# Nanobody recognition of a TrfB repressor domain protein

The target was a bacterial TrfB transcriptional repressor protein domain-containing protein.

Target sequence: MSETVKSQKQTRVRCSDEQFLEAVFSSKTYAEVAEKTGQKVASTMARYSRTKKALAAKGVELPEMERKKPNRTVDNVANMAAIVERLKAYHSNT

Starting nanobody, numbered sequentially along the chain: DVQLQESGGGLVQAGGSLRLSCAASGSTSSIFNRGWWRQAPGKEREFVARIYFNGNIELADSVKGRFTISIDSAENTLALQMNRLKPEDTAVYYCFALSYGYYWGQGTQVTVSS

All structures were computed, and every statement about binding is a prediction from a modeled interface, not a measurement.

## CDR1 against the target's helices

The first variant, p.Phe32Trp in CDR1, scored level with the starting design, which remained the incumbent. Like phenylalanine, tryptophan lay against the target's Glu22, Ala23 and Lys36. The pose shifted, and the larger ring found no new partner.

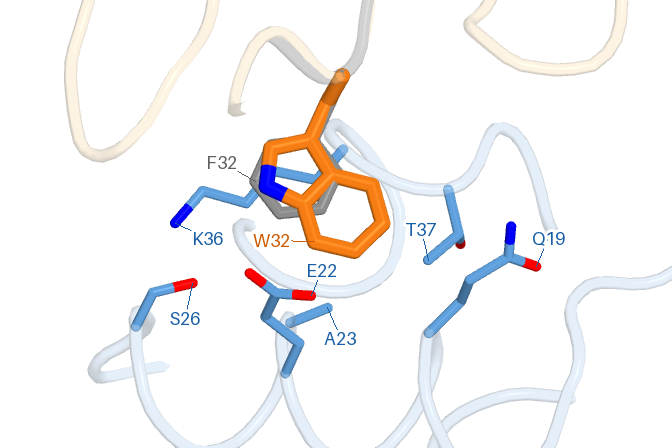
The p.Phe32Trp edit, with the old side chain in gray, the new one in orange, and target residues including Glu22, Ala23 and Lys36 in blue. Dashes in these pictures mark polar contacts in a single prediction; the text counts only contacts that most of the models share.

Combining p.Asn33Gln with p.Ile57Leu in CDR2 was expected to hurt. Asn33 had hydrogen-bonded to the target backbone at Glu35 and Lys36, whereas Ile57 had no stable contact. The variant could not be placed reliably. Glutamine's extra methylene may have spoiled those bonds, although neither edit was tested alone.

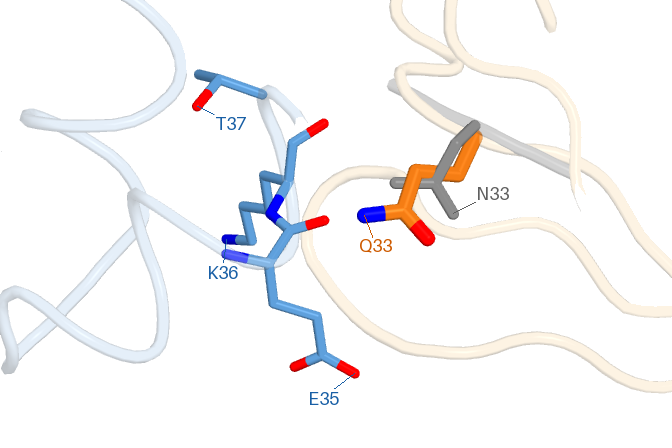
The p.Asn33Gln edit beside target Glu35, Lys36 and Thr37.

With p.Phe32Glu, the nanobody was predicted to bind far more weakly. The ring that had covered target Glu22, Ala23 and Lys36 was gone, and no convincing complex emerged. A carboxylate probably suited this patch poorly, offering little nonpolar surface and bringing a like charge toward Glu22.

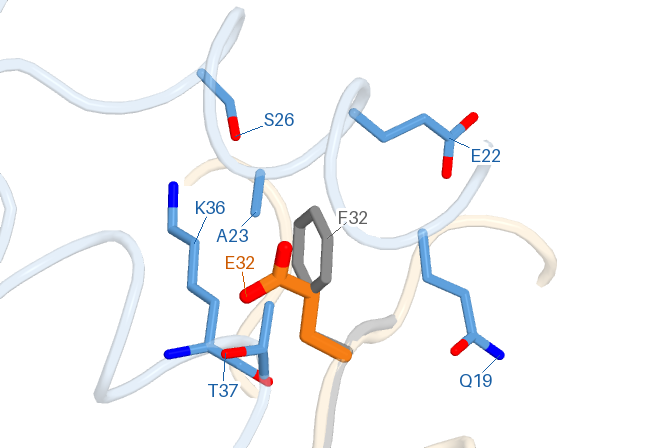
The p.Phe32Glu edit near target Glu22, Ala23 and Lys36.

## CDR2 and CDR3 around target Glu35 and Lys36

The CDR3 pair p.Leu98His and p.Tyr102Arg underperformed the incumbent in silico. Leu98 had rested on target Glu35 and Lys36, while Tyr102 had both lain against Glu35 and hydrogen-bonded to it. The variant's binding mode was uncertain, and the loss could not be assigned to either edit.

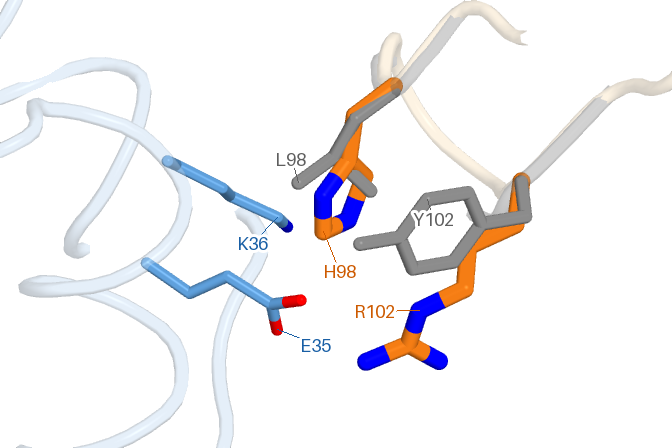
The p.Leu98His and p.Tyr102Arg edits with target Glu35 and Lys36.

In CDR2, p.Ile51Leu left the score essentially unchanged and was not kept. Although the pose moved, neither isomer held a consistent contact with the target, which may explain the indifference.

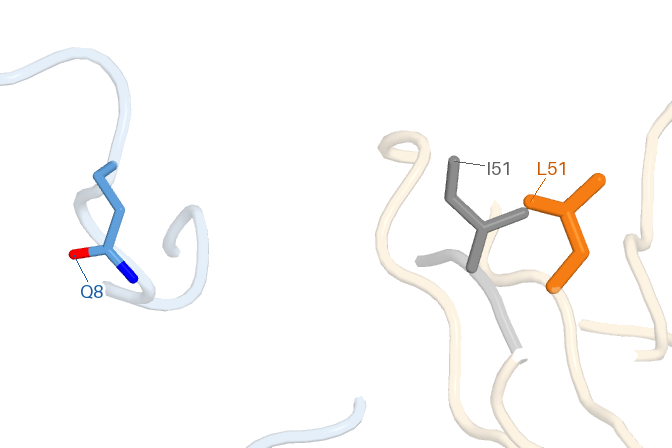
The p.Ile51Leu edit, drawn with target Gln8.

Next door, p.Tyr52Met was far inferior by the score. Tyrosine had spread across target Lys36, Thr37 and Gly38, where a helix gives way to a loop. Methionine yielded no dependable pose, suggesting that a flexible chain could not replace the broad, rigid ring.

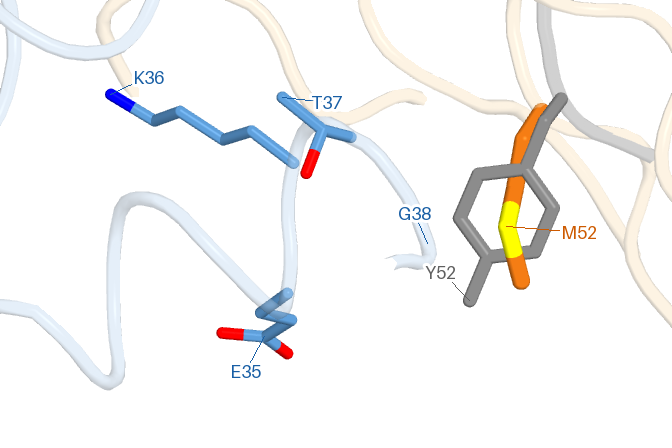
The p.Tyr52Met edit beside target Lys36, Thr37 and Gly38.

A variant joining p.Ser30Asn in CDR1 to p.Tyr102Arg scored on a par with the incumbent and was not adopted. Ser30 had lacked a regular partner, and Asn30 only grazed target Glu22. Arg102 traded tyrosine's packing and hydrogen bond for a salt bridge to the same target residue, Glu35. Arginine thus appeared tolerable here, casting suspicion on His98 in the earlier pair.

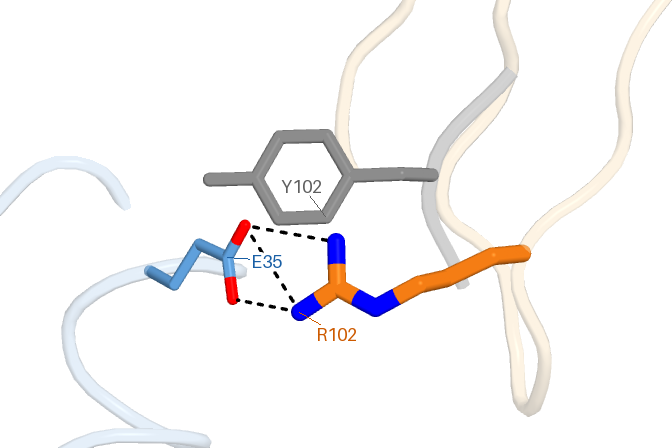
The p.Tyr102Arg edit with target Glu35.

The CDR2 edit p.Arg50Ser was expected to hurt greatly. It removed a salt bridge to target Glu35 and left the nanobody without a well-defined placement. Short, neutral serine presumably could neither reach the carboxylate nor balance its charge.

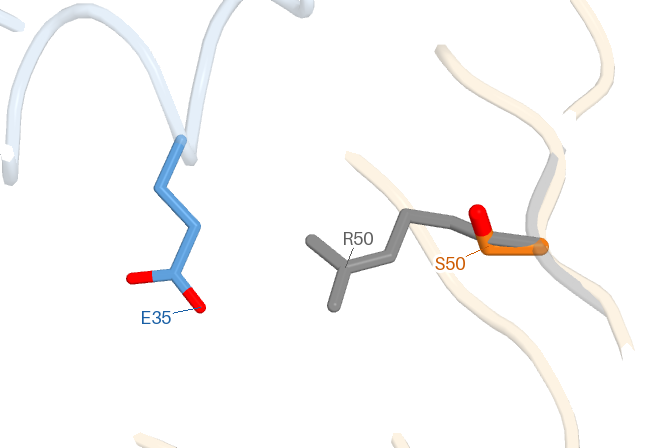
The p.Arg50Ser edit with target Glu35.

Together, p.Ile57Glu and p.Leu98Tyr scored below the incumbent. Of the original residues, only Leu98 had steadily engaged the target, at Glu35 and Lys36. Tyrosine may have been too bulky there, but with no trustworthy pose and a new charge at position 57, the cause remained open.

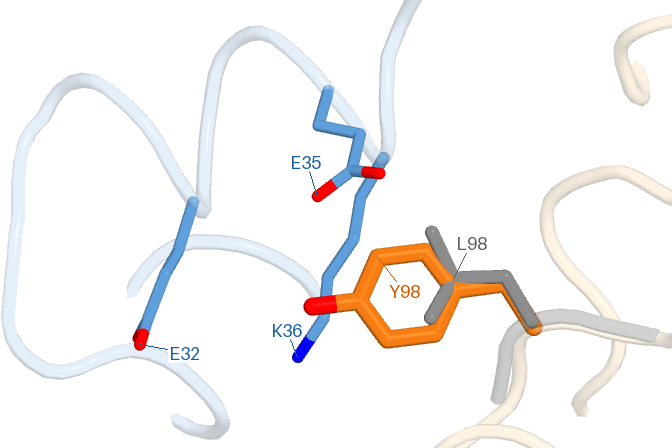
The p.Leu98Tyr edit near target Glu32, Glu35 and Lys36.

## CDR2 and the target's N-terminal region

The pairing of p.Ile57Phe with p.Ser99Ala in CDR3 was predicted to bind more tightly and became the incumbent. Where isoleucine had made no lasting contact, Phe57 lay along target Gln8, Lys9 and Gln10, and its backbone hydrogen-bonded to Gln10. Ser99 had merely brushed target Lys36, whereas Ala99 made a backbone hydrogen bond to it.

The pose also shifted, bringing the nanobody's Thr68 against target Gln8 and the backbone of its Ile69 into a hydrogen bond with that residue. The ring plausibly gave the target's loop a surface to settle on, though the two edits must share the credit.

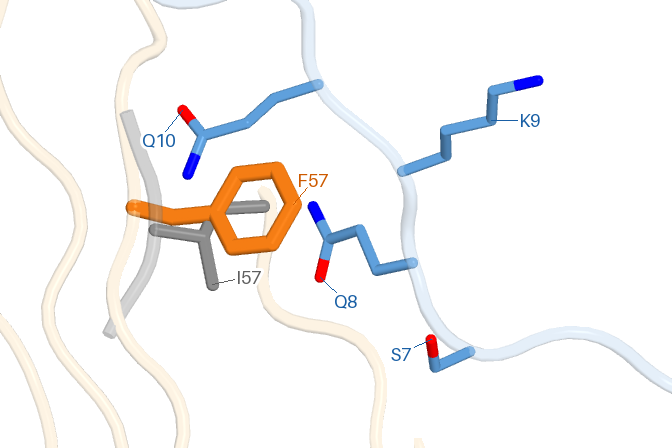
The p.Ile57Phe edit alongside target Ser7, Gln8, Lys9 and Gln10.

On this new background, p.Asn56Ile with p.Phe57Glu underperformed severely in silico. Asn56 had leaned on target Arg12 and Val13 and hydrogen-bonded to the Val13 backbone. Isoleucine, whose side chain cannot make that bond, only skimmed Gln10 and Arg12. Glu57 held no steady contact, and in the altered pose the nanobody's Thr68 and Ile69 let go of target Gln8. Either edit could have loosened the loop.

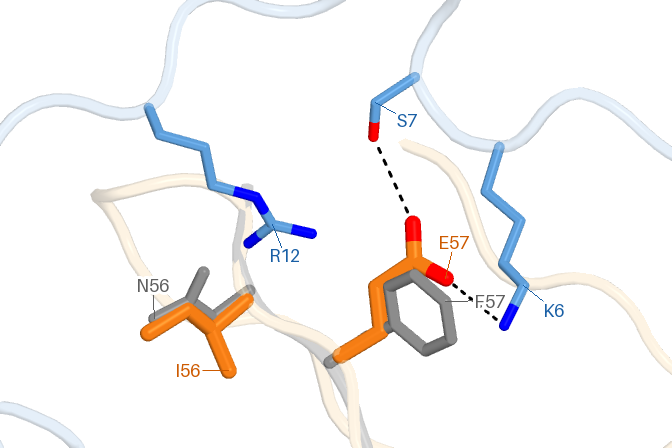
The p.Asn56Ile and p.Phe57Glu edits with target Lys6, Ser7 and Arg12.

The single edit p.Phe53Arg was superior by the score and was carried forward with Phe57 and Ala99. Arginine preserved phenylalanine's packing against target Gln19 and added a salt bridge to Glu22. Its long aliphatic stem apparently did the ring's job, while its charged tip supplied the likely gain.

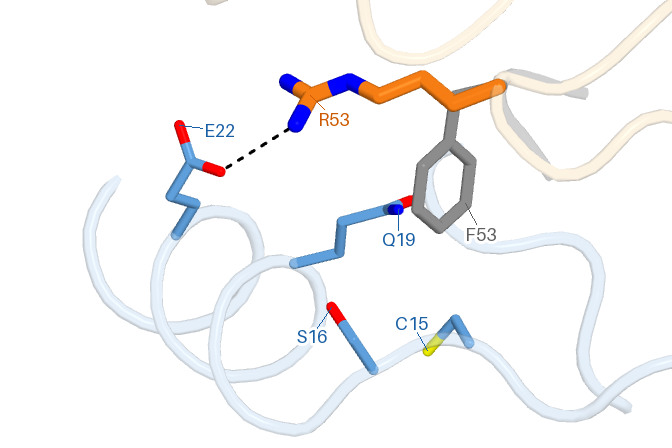
The p.Phe53Arg edit near target Gln19 and Glu22.

## Packing positions across the three loops

Against the Arg53 incumbent, p.Phe32Ile plus p.Tyr100Arg was predicted to bind much more weakly. Phe32 had still covered target Glu22, Ala23 and Lys36, while Tyr100 in CDR3 had rested on Ser26 and bonded through its backbone to Lys36. No reliable arrangement was found. Losing two rings probably stripped packing surface from the helices, but their separate costs were unknown.

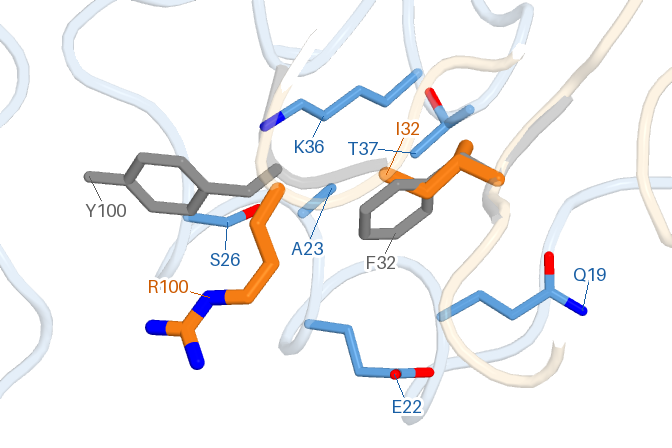
The p.Phe32Ile and p.Tyr100Arg edits with target Glu22, Ala23, Ser26 and Lys36.

Tried alone, p.Leu98Tyr scored far below the incumbent. Leucine's fit against target Glu35 and Lys36 gave way to an unresolved pose. This time tyrosine alone was responsible. Taken with the earlier histidine variant, the result suggested a site better suited to a compact aliphatic group than to a polar aromatic one.

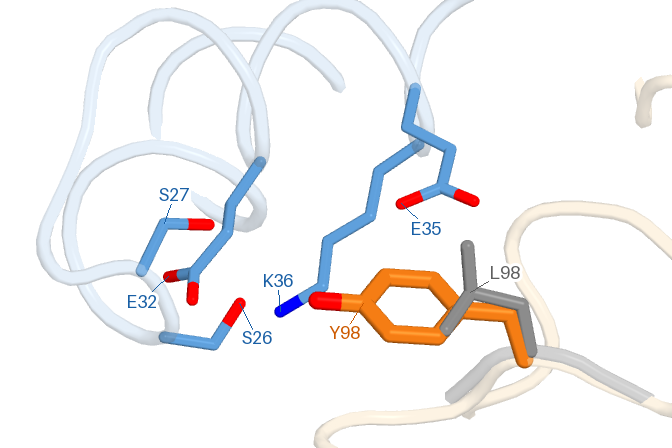
The p.Leu98Tyr edit among target Ser26, Ser27, Glu32, Glu35 and Lys36.

The double edit p.Phe32Tyr and p.Phe57Trp was inferior by the score. Tyr32 retained phenylalanine's packing and added hydrogen bonds to target Ser26 and the Glu22 backbone. Phe57 touched only Gln10 in the incumbent's model, whereas Trp57 lay against Gln8 and Gln10 and made backbone hydrogen bonds to Gln10 and Arg12. The nanobody's Phe67 backbone and Thr68 also gained bonds to target Gln8. These richer contacts did not explain the decline.

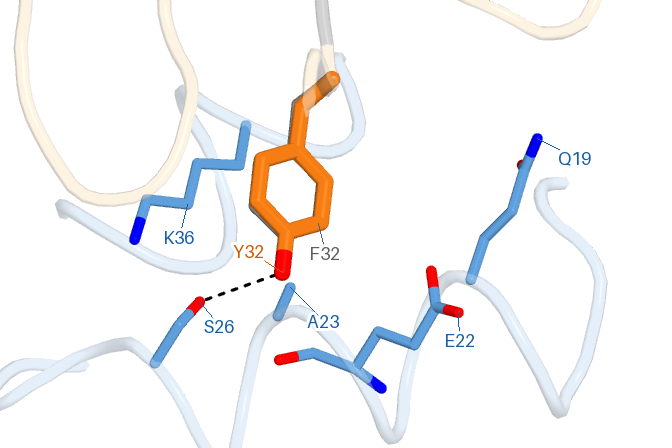
The p.Phe32Tyr edit beside target Glu22, Ala23, Ser26 and Lys36.

Another CDR1 variant, p.Phe32Asn, was expected to hurt badly. Without the ring against target Glu22, Ala23 and Lys36, the complex could not be modeled with confidence. Because neutral asparagine fared much as glutamate had, lost nonpolar surface seemed a better common explanation than charge repulsion alone.

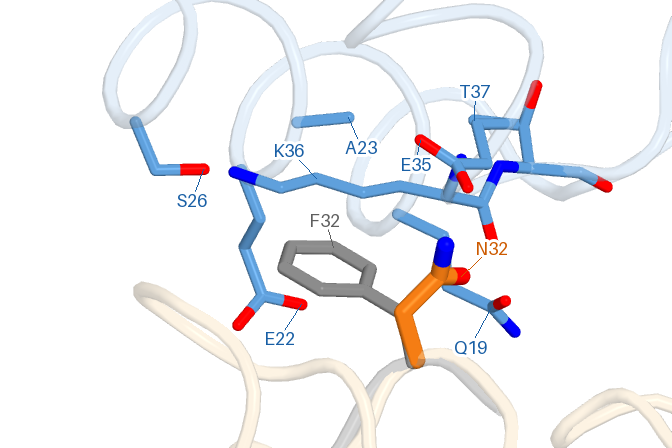
The p.Phe32Asn edit near target Glu22, Ala23 and Lys36.

In CDR2, p.Phe57Thr underperformed in silico by a wide margin. Phenylalanine had lain against target Gln10, and threonine gave no credible pose. Ala99 was still present, so the residue at position 57 mattered in its own right, perhaps because a small polar side chain offered the target's loop too little surface.

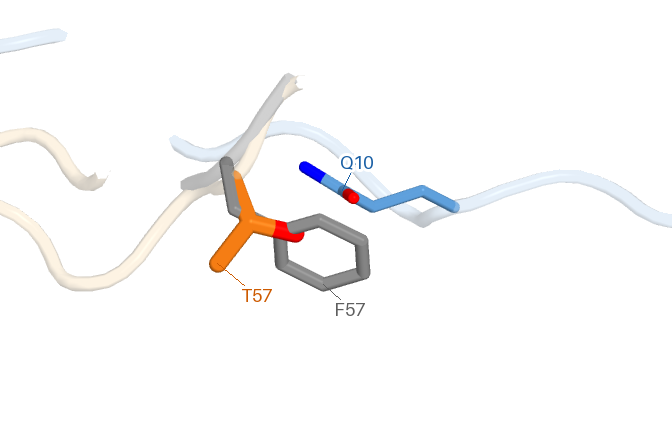
The p.Phe57Thr edit with target Gln10.

## The interface as a whole

The best design carried p.Phe53Arg, p.Ile57Phe and p.Ser99Ala. It scored far above the starting nanobody, and its interface was predicted with moderate confidence.

Final sequence: DVQLQESGGGLVQAGGSLRLSCAASGSTSSIFNRGWWRQAPGKEREFVARIYRNGNFELADSVKGRFTISIDSAENTLALQMNRLKPEDTAVYYCFALAYGYYWGQGTQVTVSS

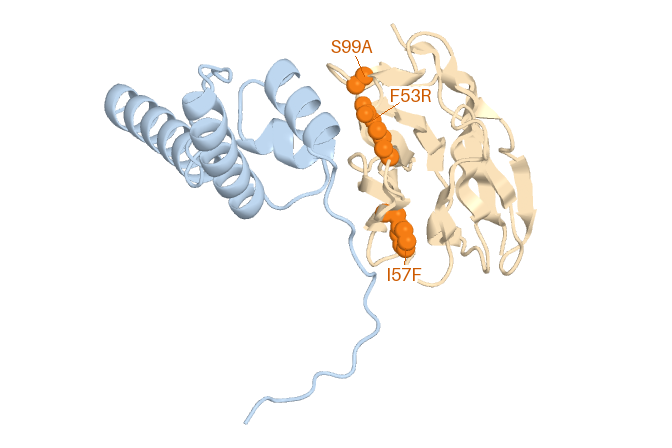
The final complex, with the target in pale blue, the nanobody in pale orange and the side chains that differ from the start as orange spheres.

The predictions favored a binder that gripped the target's helices while supporting its N-terminal loop. On the helices, they preferred aromatic rings at binder positions 32 and 52, a compact aliphatic leucine at 98, and arginines at 50 and 53 to pair with target Glu35 and Glu22. The binder's Asn33, Tyr100 and Tyr102 supplied hydrogen bonds around target Glu35 and Lys36, although none was edited alone, and arginine seemed acceptable at 102. Along the loop, the favored design placed phenylalanine at 57 against target Gln10, with Asn54 and Asn56 bonding to the target's Val13 backbone.

The predictions disfavored small or acidic side chains at 32 and 57, serine in place of Arg50, methionine at 52 and tyrosine at 98. Enlarging rings that already fitted brought no predicted benefit, even when it added hydrogen bonds.